Nanobody substitutions against a bacterial mercury-binding protein

A methionine on a helix of the target, the bacterial periplasmic mercury ion-binding protein, was the landmark of this site, surrounded by aromatic and aliphatic side chains of the starting nanobody. The site also took in a second helix and the cysteine-bearing loop that led into it.

Target sequence: MKATLRTVIFAGTLLTTTSAFAGEQTVTLEVSGMTCASCPYIVKQTLAAVDGVTDVEVSFAEKSAVVTYDDSKTEVAALTAATGDMGFPSTVKE

Starting nanobody sequence: QVQLVESGGGLVQAGGSLRLSCAASGSVSTILFMGWYRQAPGKQRELVAAIIGSGTTDYGDFVKGRFTISRGNAKNTVYLQMNSLSVEDTAVYYCAALFEDESGGPVLYWGQGTQVTVSS

In silico complex, binder last:
């Protein structure tokens, strides 16, 4: 019986197969300084430029950005740093 | 890769004018945004002027009509005409540009900055 070398692998483990996997996360940022007509566009594109960001929805009326990202590639601190570096300080909105 | 090259800074008396230039070189693709930021000692970096891909321009509140951003004929160059300068305008001025790369994702570039000093 020589199955021991390979059985664990295709079941799964590979298990697991599985799954060292990146988690998709969504965060809402409260974004300051969006006082101009182009400001929401600049905020959106700035966030989209962060590696791992997959979606950005900016609301001028609510002064917020909803960001979807891959938490194996980036983190919320990188998102708030990016907007802050472009003159739009932001914090996590709960 | 893209490089931003700024020029036009220097020393000027209050009430005077300067024109800053920024040219993007290298593999330039779709321009999403080009603009100017400034940072004075002890202050946060702030937006001075922006022009987006559609040609729409915007300015920081402090500009109050004194500065004008424009795009050159090649569209990968922007200018900032600064009139009626005061000592509060003394800062390092940075060109910033956001381009869509060959893969379609936005990439942000910064220039090295050019010093503007306004003497009274």
């Amino acid at each position: 019986m020589k199955a021991t070398l390979r059985t664990v692998i295709f079941a799964g483990t590979l298990l697991t197969t599985t799954s060292a996997f990146a988690g998709e996360q969504t965060v809402t940022l409260e974004v300051s300084g969006m006082t101009c007509a182009s400001c929401p566009y600049i905020v959106k594109q700035t966030l989209a430029a962060v590696d791992g960001v997959t979606d950005v929805e900016v609301s001028f009326a609510e002064k917020s950005a909803v960001v979807t990202y891959d938490d194996s590639k980036t983190e919320v601190a990188a998102l708030t740093a990016a907007t802050g570096d472009m003159g739009f300080p932001s914090t996590v909105k709960e | 890769q893209v490089q931003l090259v700024e020029s036009g800074g220097g020393l000027v008396q209050a009430g005077g004018s300067l024109r800053l230039s920024c040219a993007a070189s290298g593999s330039v693709s779709t321009i999403l945004f080009m603009g100017w930021y400034r940072q004075a000692p002890g202050k946060q970096r702030e937006l001075v002027a922006a022009i987006i891909g559609s040609g729409t321009t915007d300015y920081g509140d402090f500009v109050k009509g004194r500065f004008t951003i424009s795009r050159g004929n090649a569209k990968n160059t922007v200018y900032l005409q600064m009139n009626s300068l005061s000592v509060e305008d003394t800062a390092v001025y940075y060109c910033a540009a956001l381009f869509e790369d060959e893969s379609g994702g936005p990439v942000l570039y910064w220039g090295q900055g050019t010093q503007v000093t306004v003497s009274s």

All structures and outcomes described here were computed predictions, and none was tested in an experiment. Residues were numbered sequentially along each chain, without an antibody numbering scheme. Every substitution was made in the binder, and each mutant was compared with the template, meaning the best design up to that point.

1. L32Y put an aromatic ring into CDR1, at a position where the leucine had made a hydrogen bond to target Y41 through its backbone. Computed binding stayed about level, and the template was kept. The tyrosine made the same bond. A main-chain hydrogen bond needs no particular side chain, which probably explained why the exchange mattered so little in this setting.

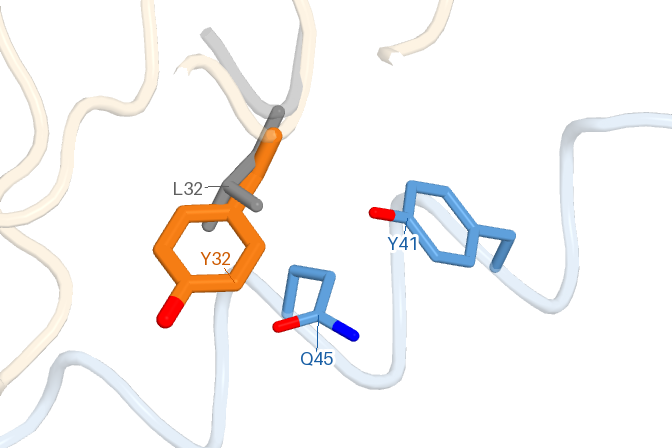
Close-up of L32Y with target Y41 and Q45, with the old side chain in gray, the new one in orange and target residues in blue. The close-ups each come from a single predicted structure, whose polar contacts are dashed; the description keeps to bonds found in a majority of the models.

2. P106Q replaced a CDR3 proline that had rested against target A48 and A49. The substitution was predicted to be harmful and was dropped. The glutamine could not be placed with confidence, so there were no new contacts to interpret. Alanines offer a small nonpolar surface, and a flexible amide may have been a poorer partner for it than the compact proline ring.

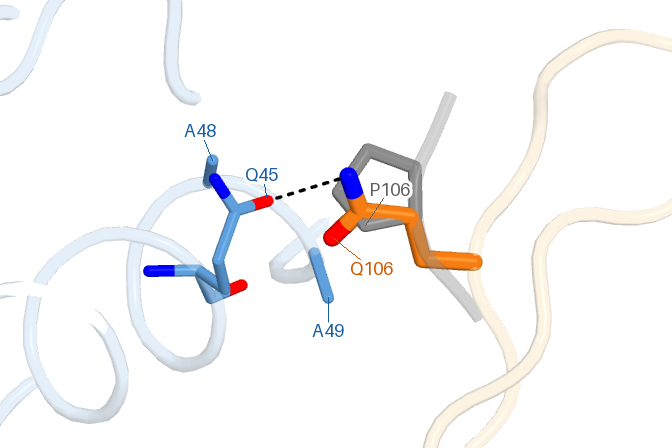
Close-up of P106Q with target Q45, A48 and A49.

3. T56Y enlarged a CDR2 residue that had only grazed target S38. It was predicted to be harmless but no real help, and the threonine stayed. The tyrosine did reach target A37 and lay against it. That contact was presumably too peripheral to matter, a reminder that touching more of a target need not improve a design.

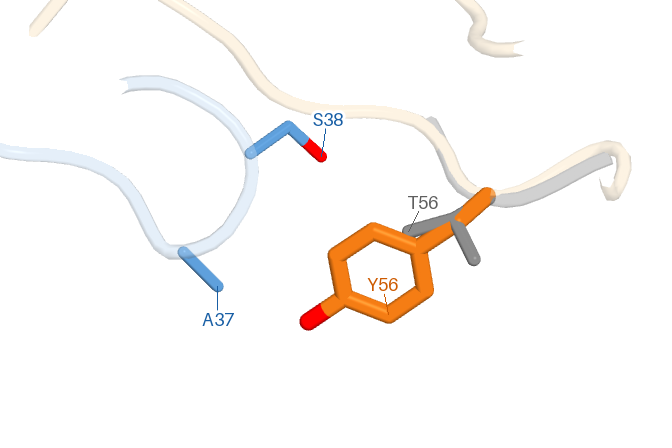
Close-up of T56Y with target A37 and S38.

4. S54D introduced a negative charge into CDR2, where the serine had made no lasting contact with the target. The predicted stability of the complex was essentially unchanged, and the substitution was not retained. The aspartate found no regular partner either, so its charge probably remained in the solvent.

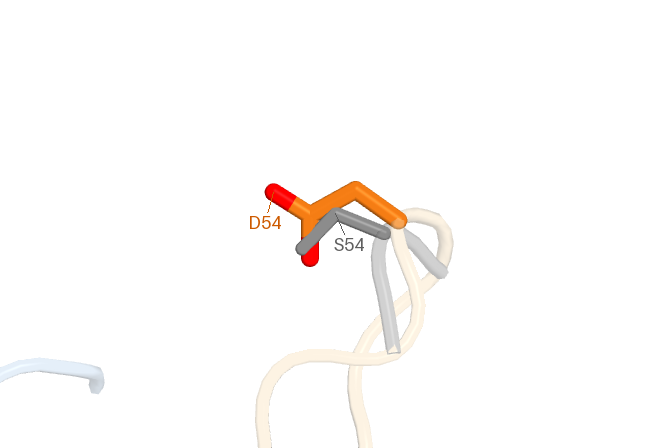
Close-up of S54D, with no target residue near enough to be drawn.

5. F33Y/A50T/P106I altered all three CDRs. In the template, F33 had lain against target I42 and M86, A50 had just brushed I42, and P106 had covered target A48 and A49. Computed binding hardly moved, and the template stood. Y33 kept the contacts of the phenylalanine and T50 settled against I42, while I106 touched A49 but not A48. Each substitution may have been neutral, or small gains and losses may have cancelled.

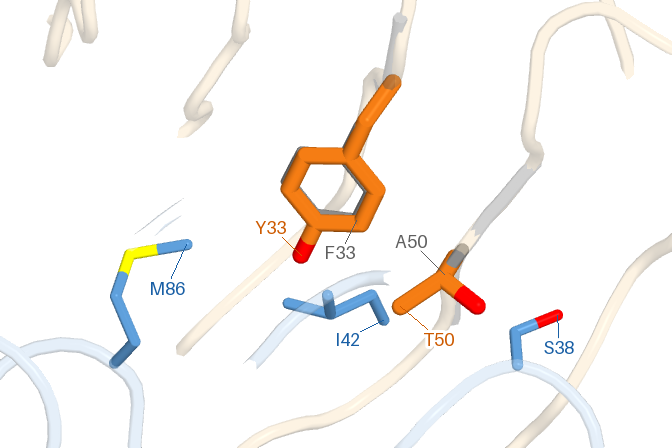
Close-up of F33Y and A50T with target S38, I42 and M86.

6. G105R placed a long, positively charged side chain on a CDR3 glycine that had no persistent contact with the target. Computed binding went up sharply, and this mutant became the template. The arginine donated a hydrogen bond to the backbone of target A49, at the end of a helix. Carbonyl oxygens left exposed at a helix end are good partners for a positive group, and the acidic target D51 lay nearby. The gain therefore probably came from reaching an electrostatically favorable patch that glycine could not use.

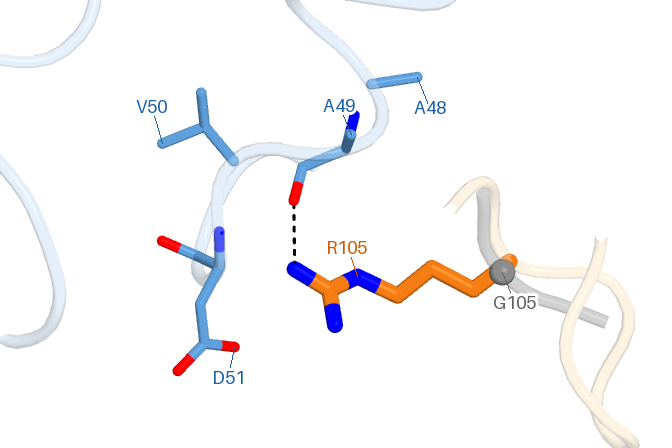
Close-up of G105R with target A48, A49, V50 and D51.

7. I52L/L98V/P106K changed a CDR2 isoleucine that had touched target S38 and Y41, a CDR3 leucine that had touched target Q45, and the proline over target A48 and A49. The set was predicted to stabilize the complex and was carried forward. L52 and V98 kept the partners of their predecessors, while K106 still covered the alanines and added a hydrogen bond to Q45. Elsewhere, binder F33 gained contact with target Q45, A96 with target M86, and W110 with target D85, although binder Y37 lost its hydrogen bond to the M86 backbone. Lysine, with a nonpolar stem and a polar tip, plausibly suited alanines lying beside a glutamine, but no single substitution could be credited.

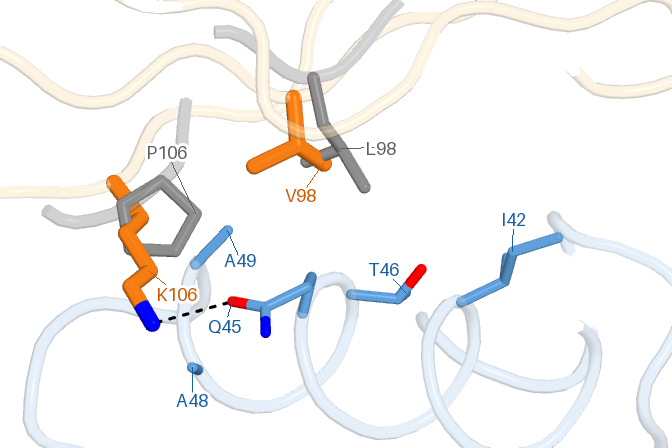
Close-up of P106K and L98V with target I42, Q45, T46, A48 and A49.

8. L32W/D58N/V107M replaced a leucine that by now leaned on target Q45, a CDR2 aspartate, and a CDR3 valine that scarcely reached target A49. The aspartate had sat against target C36 and S38, with hydrogen bonds to both the backbone and the side chain of S38. Computed binding went down steeply, and the mutant was discarded. N58 kept the packing and the side-chain bond but lost the backbone bond. W32 touched Q45 and bonded to target Y41 through its main chain, and M107 remained marginal. Binder V98 picked up A49, while A96 left target M86. An amide is a weaker acceptor than a carboxylate, so a looser hold on S38 was a reasonable suspect, though the other substitutions could have contributed.

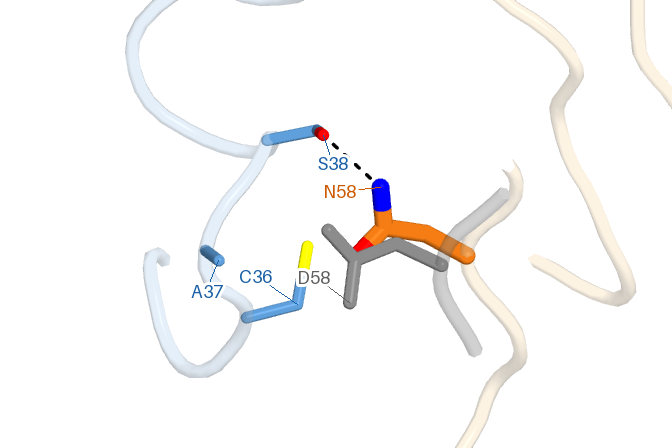
Close-up of D58N with target C36, A37 and S38.

9. D58Y changed only the aspartate that had touched target C36 and hydrogen-bonded to target S38. It was predicted to destabilize the complex severely, so D58 stayed. The tyrosine lay against target C36 and C39, and binder K106 gained packing against target Q45, but the interactions with S38 were gone. This single substitution showed that position 58 mattered in its own right. S38 sat at the start of a helix, where exposed backbone NH groups favor a small, negatively charged acceptor, and aromatic contact with the cysteines apparently could not replace that arrangement.

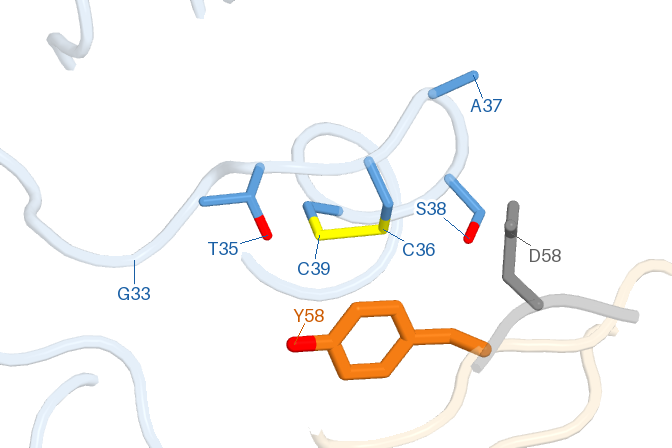
Close-up of D58Y with target G33, T35, C36, A37, S38 and C39.

10. I31M/E102R/V107Y involved residues on the fringe of the interface or beyond it. Neither I31 in CDR1 nor E102 in CDR3 had held a consistent contact, and V107 had only skimmed target A49. The combination was predicted to be helpful and became the new template. M31 and R102 still had no regular partners, and Y107 touched A49 as lightly as the valine had. The contacts did not explain the gain or show which substitution produced it.

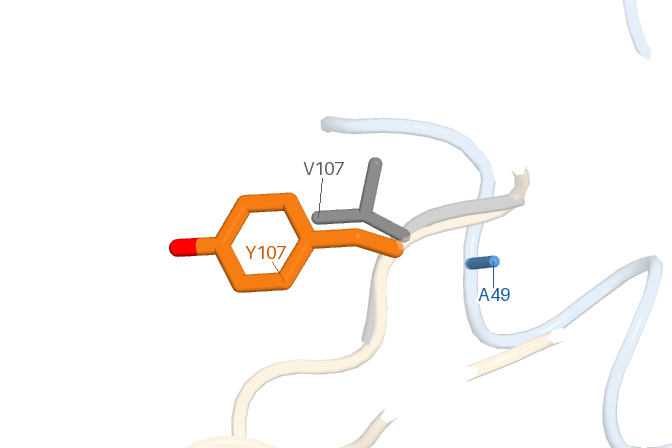
Close-up of V107Y with target A49.

11. L32F exchanged the CDR1 leucine lying against target Q45 for a phenylalanine. Computed binding went down, and the leucine was retained. The ring also lay against Q45, so the contacts offered no clear cause. Tyrosine had been tolerated here in the starting design, which argued against a simple ban on aromatic rings. The position may have become less accommodating as the surrounding interface changed.

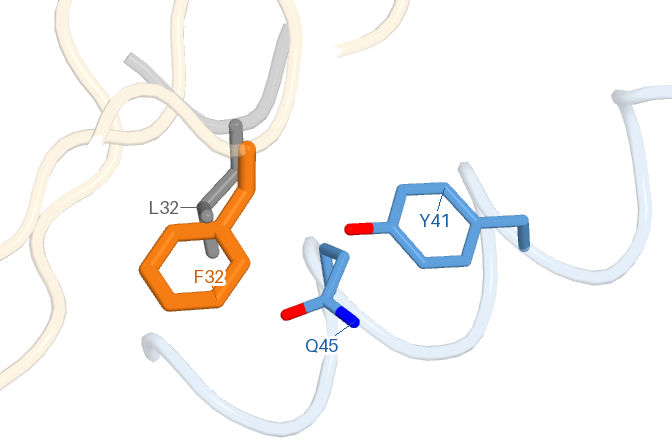
Close-up of L32F with target Y41 and Q45.

12. D58L/K106R/L108Y acted on separate parts of the site. D58 had held target S38 and touched C36, K106 had stretched across target Q45, A48 and A49, and L108 in CDR3 had pressed on target M86. The mutant was predicted to be very harmful and was set aside. None of the new residues had a reliable modelled position. Leucine cannot make the side-chain hydrogen bonds of aspartate, which offered a likely reason consistent with D58Y, but the effects of K106R and L108Y could not be separated from it.

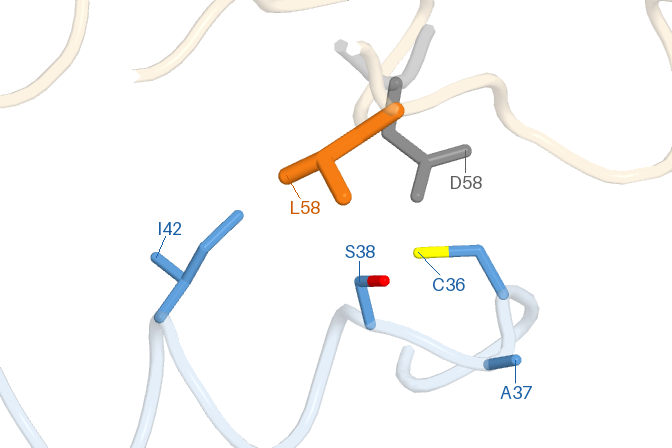
Close-up of D58L with target C36, A37, S38 and I42.

13. L32D/F33H/R105K made part of CDR1 more polar and exchanged one basic residue for another in CDR3. L32 had touched target Q45, F33 had spanned target I42, Q45 and M86, and R105 in this template had formed a salt bridge with target D51. A large drop in computed binding followed, and the template was unchanged. D32 hydrogen-bonded to target Y41 and lay against Y41 and Q45, and K105 preserved the salt bridge. H33, however, reached only I42, and binder V98 lost Q45. Weaker packing in the middle of the site was a plausible cause, as was the cost of partly burying an aspartate, though neither was isolated.

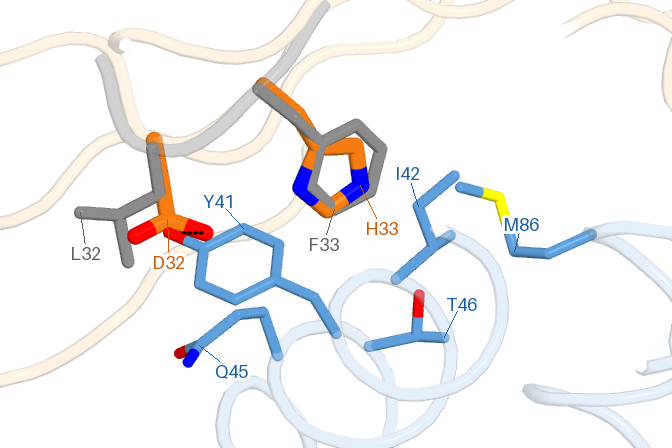
Close-up of F33H and L32D with target Y41, I42, Q45, T46 and M86.

14. L32F/D58S/Y59F changed the leucine beside target Q45, the aspartate at target C36 and S38, and a CDR2 tyrosine in only glancing contact with C36. These substitutions were predicted to destabilize the complex greatly, and none was kept. S58 still hydrogen-bonded to the backbone and side chain of S38 and touched C36, but no longer packed against S38. F32 met target Y41 and Q45, F59 stayed marginal, and binder Y37 regained its bond to the backbone of target M86. L32F alone had cost less on the same template, so D58S or Y59F probably added to the loss. If the serine was responsible, the charge or fit of the aspartate mattered as well as its hydrogen bonds.

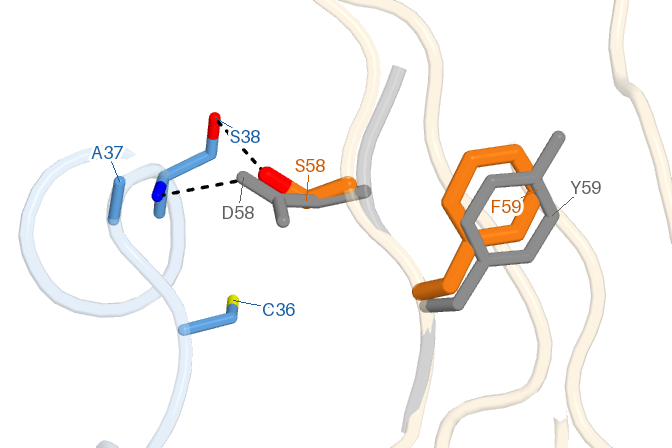
Close-up of D58S and Y59F with target C36, A37 and S38.

15. D58W/K106Y/Y107M replaced the aspartate bonded to target S38, the lysine lying along target Q45, A48 and A49, and the tyrosine at the edge of A49. Computed binding fell far below that of the template, which remained in place. The positions of all the new residues were too uncertain for contacts to be read. A bulky indole seemed unlikely to reproduce the hold of a carboxylate on S38, although the CDR3 substitutions may have shared the blame.

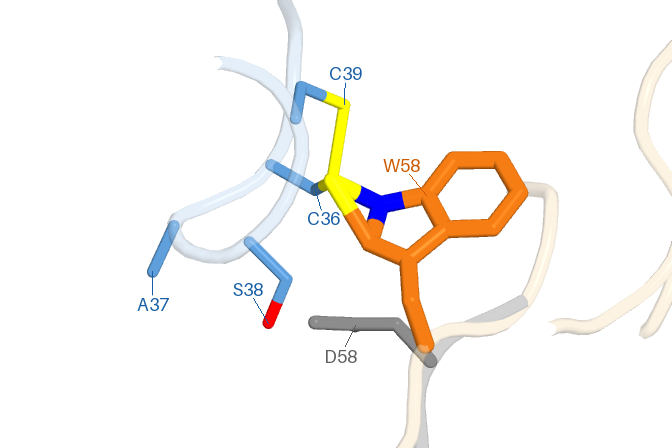
Close-up of D58W with target C36, A37, S38 and C39.

16. K106I put a shorter, branched side chain in place of the lysine that had contacted target Q45, A48 and A49. The substitution was predicted to be harmful, and the lysine stayed. Isoleucine covered the alanines but did not reach Q45, and binder V98 lost its contact with Q45 too. Isoleucine had earlier replaced proline within a neutral combination, so it probably served the alanine patch adequately while lacking the longer reach of lysine.

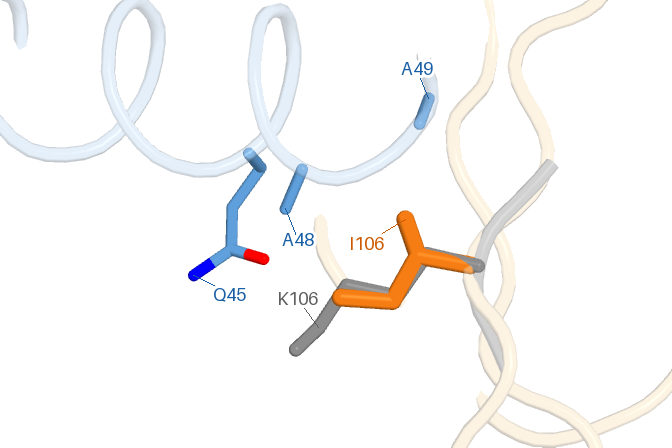
Close-up of K106I with target Q45, A48 and A49.

The best design overall was mutant 10, which carried I31M/I52L/L98V/E102R/G105R/P106K/V107Y relative to the start. Its computed binding was far above that of the starting nanobody, and its interface was predicted with confidence.

Final nanobody sequence: QVQLVESGGGLVQAGGSLRLSCAASGSVSTMLFMGWYRQAPGKQRELVAAILGSGTTDYGDFVKGRFTISRGNAKNTVYLQMNSLSVEDTAVYYCAAVFEDRSGRKYLYWGQGTQVTVSS

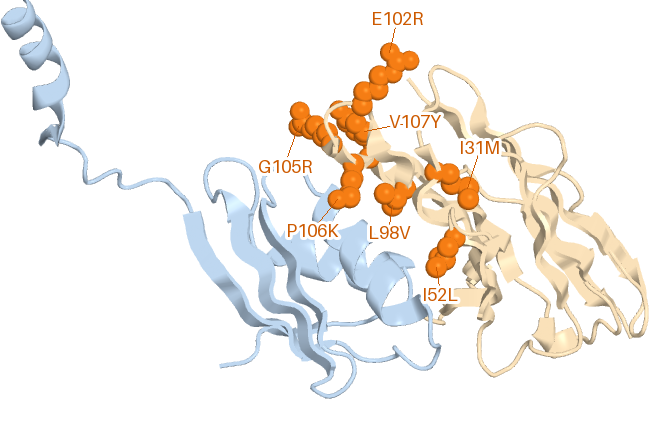
The whole final complex, with the target in pale blue, the binder in pale orange and the side chains that differ from the start as orange spheres.

Taken together, the predictions favored a binder that met the target helix running from S38 to A49 with a suitable charge at each end. At its start they favored aspartate at binder position 58, bonded to target S38 and resting on C36. Every mutant that replaced it fared much worse, although only D58Y tested the position alone. At the far end they favored arginine at 105, within reach of the target A49 backbone or D51, and lysine at 106, long enough to span target Q45, A48 and A49.

Between those ends, the favored interface was largely nonpolar on the binder side. F33 bridged target I42, Q45 and M86, while L32 and V98 lay against Q45 and L52 against target S38 and Y41. Binder Y37, A96, L108 and W110 completed the surroundings of M86, though their individual importance was not tested. M31, R102 and Y107 were favored as a group, for no evident structural reason.

The predictions argued against bulky or uncharged residues at 58, glutamine or isoleucine in preference to lysine at 106, phenylalanine at 32, and probably polar residues at 32 and 33 together. They gave no reward for a charge at 54 or a larger side chain at 56.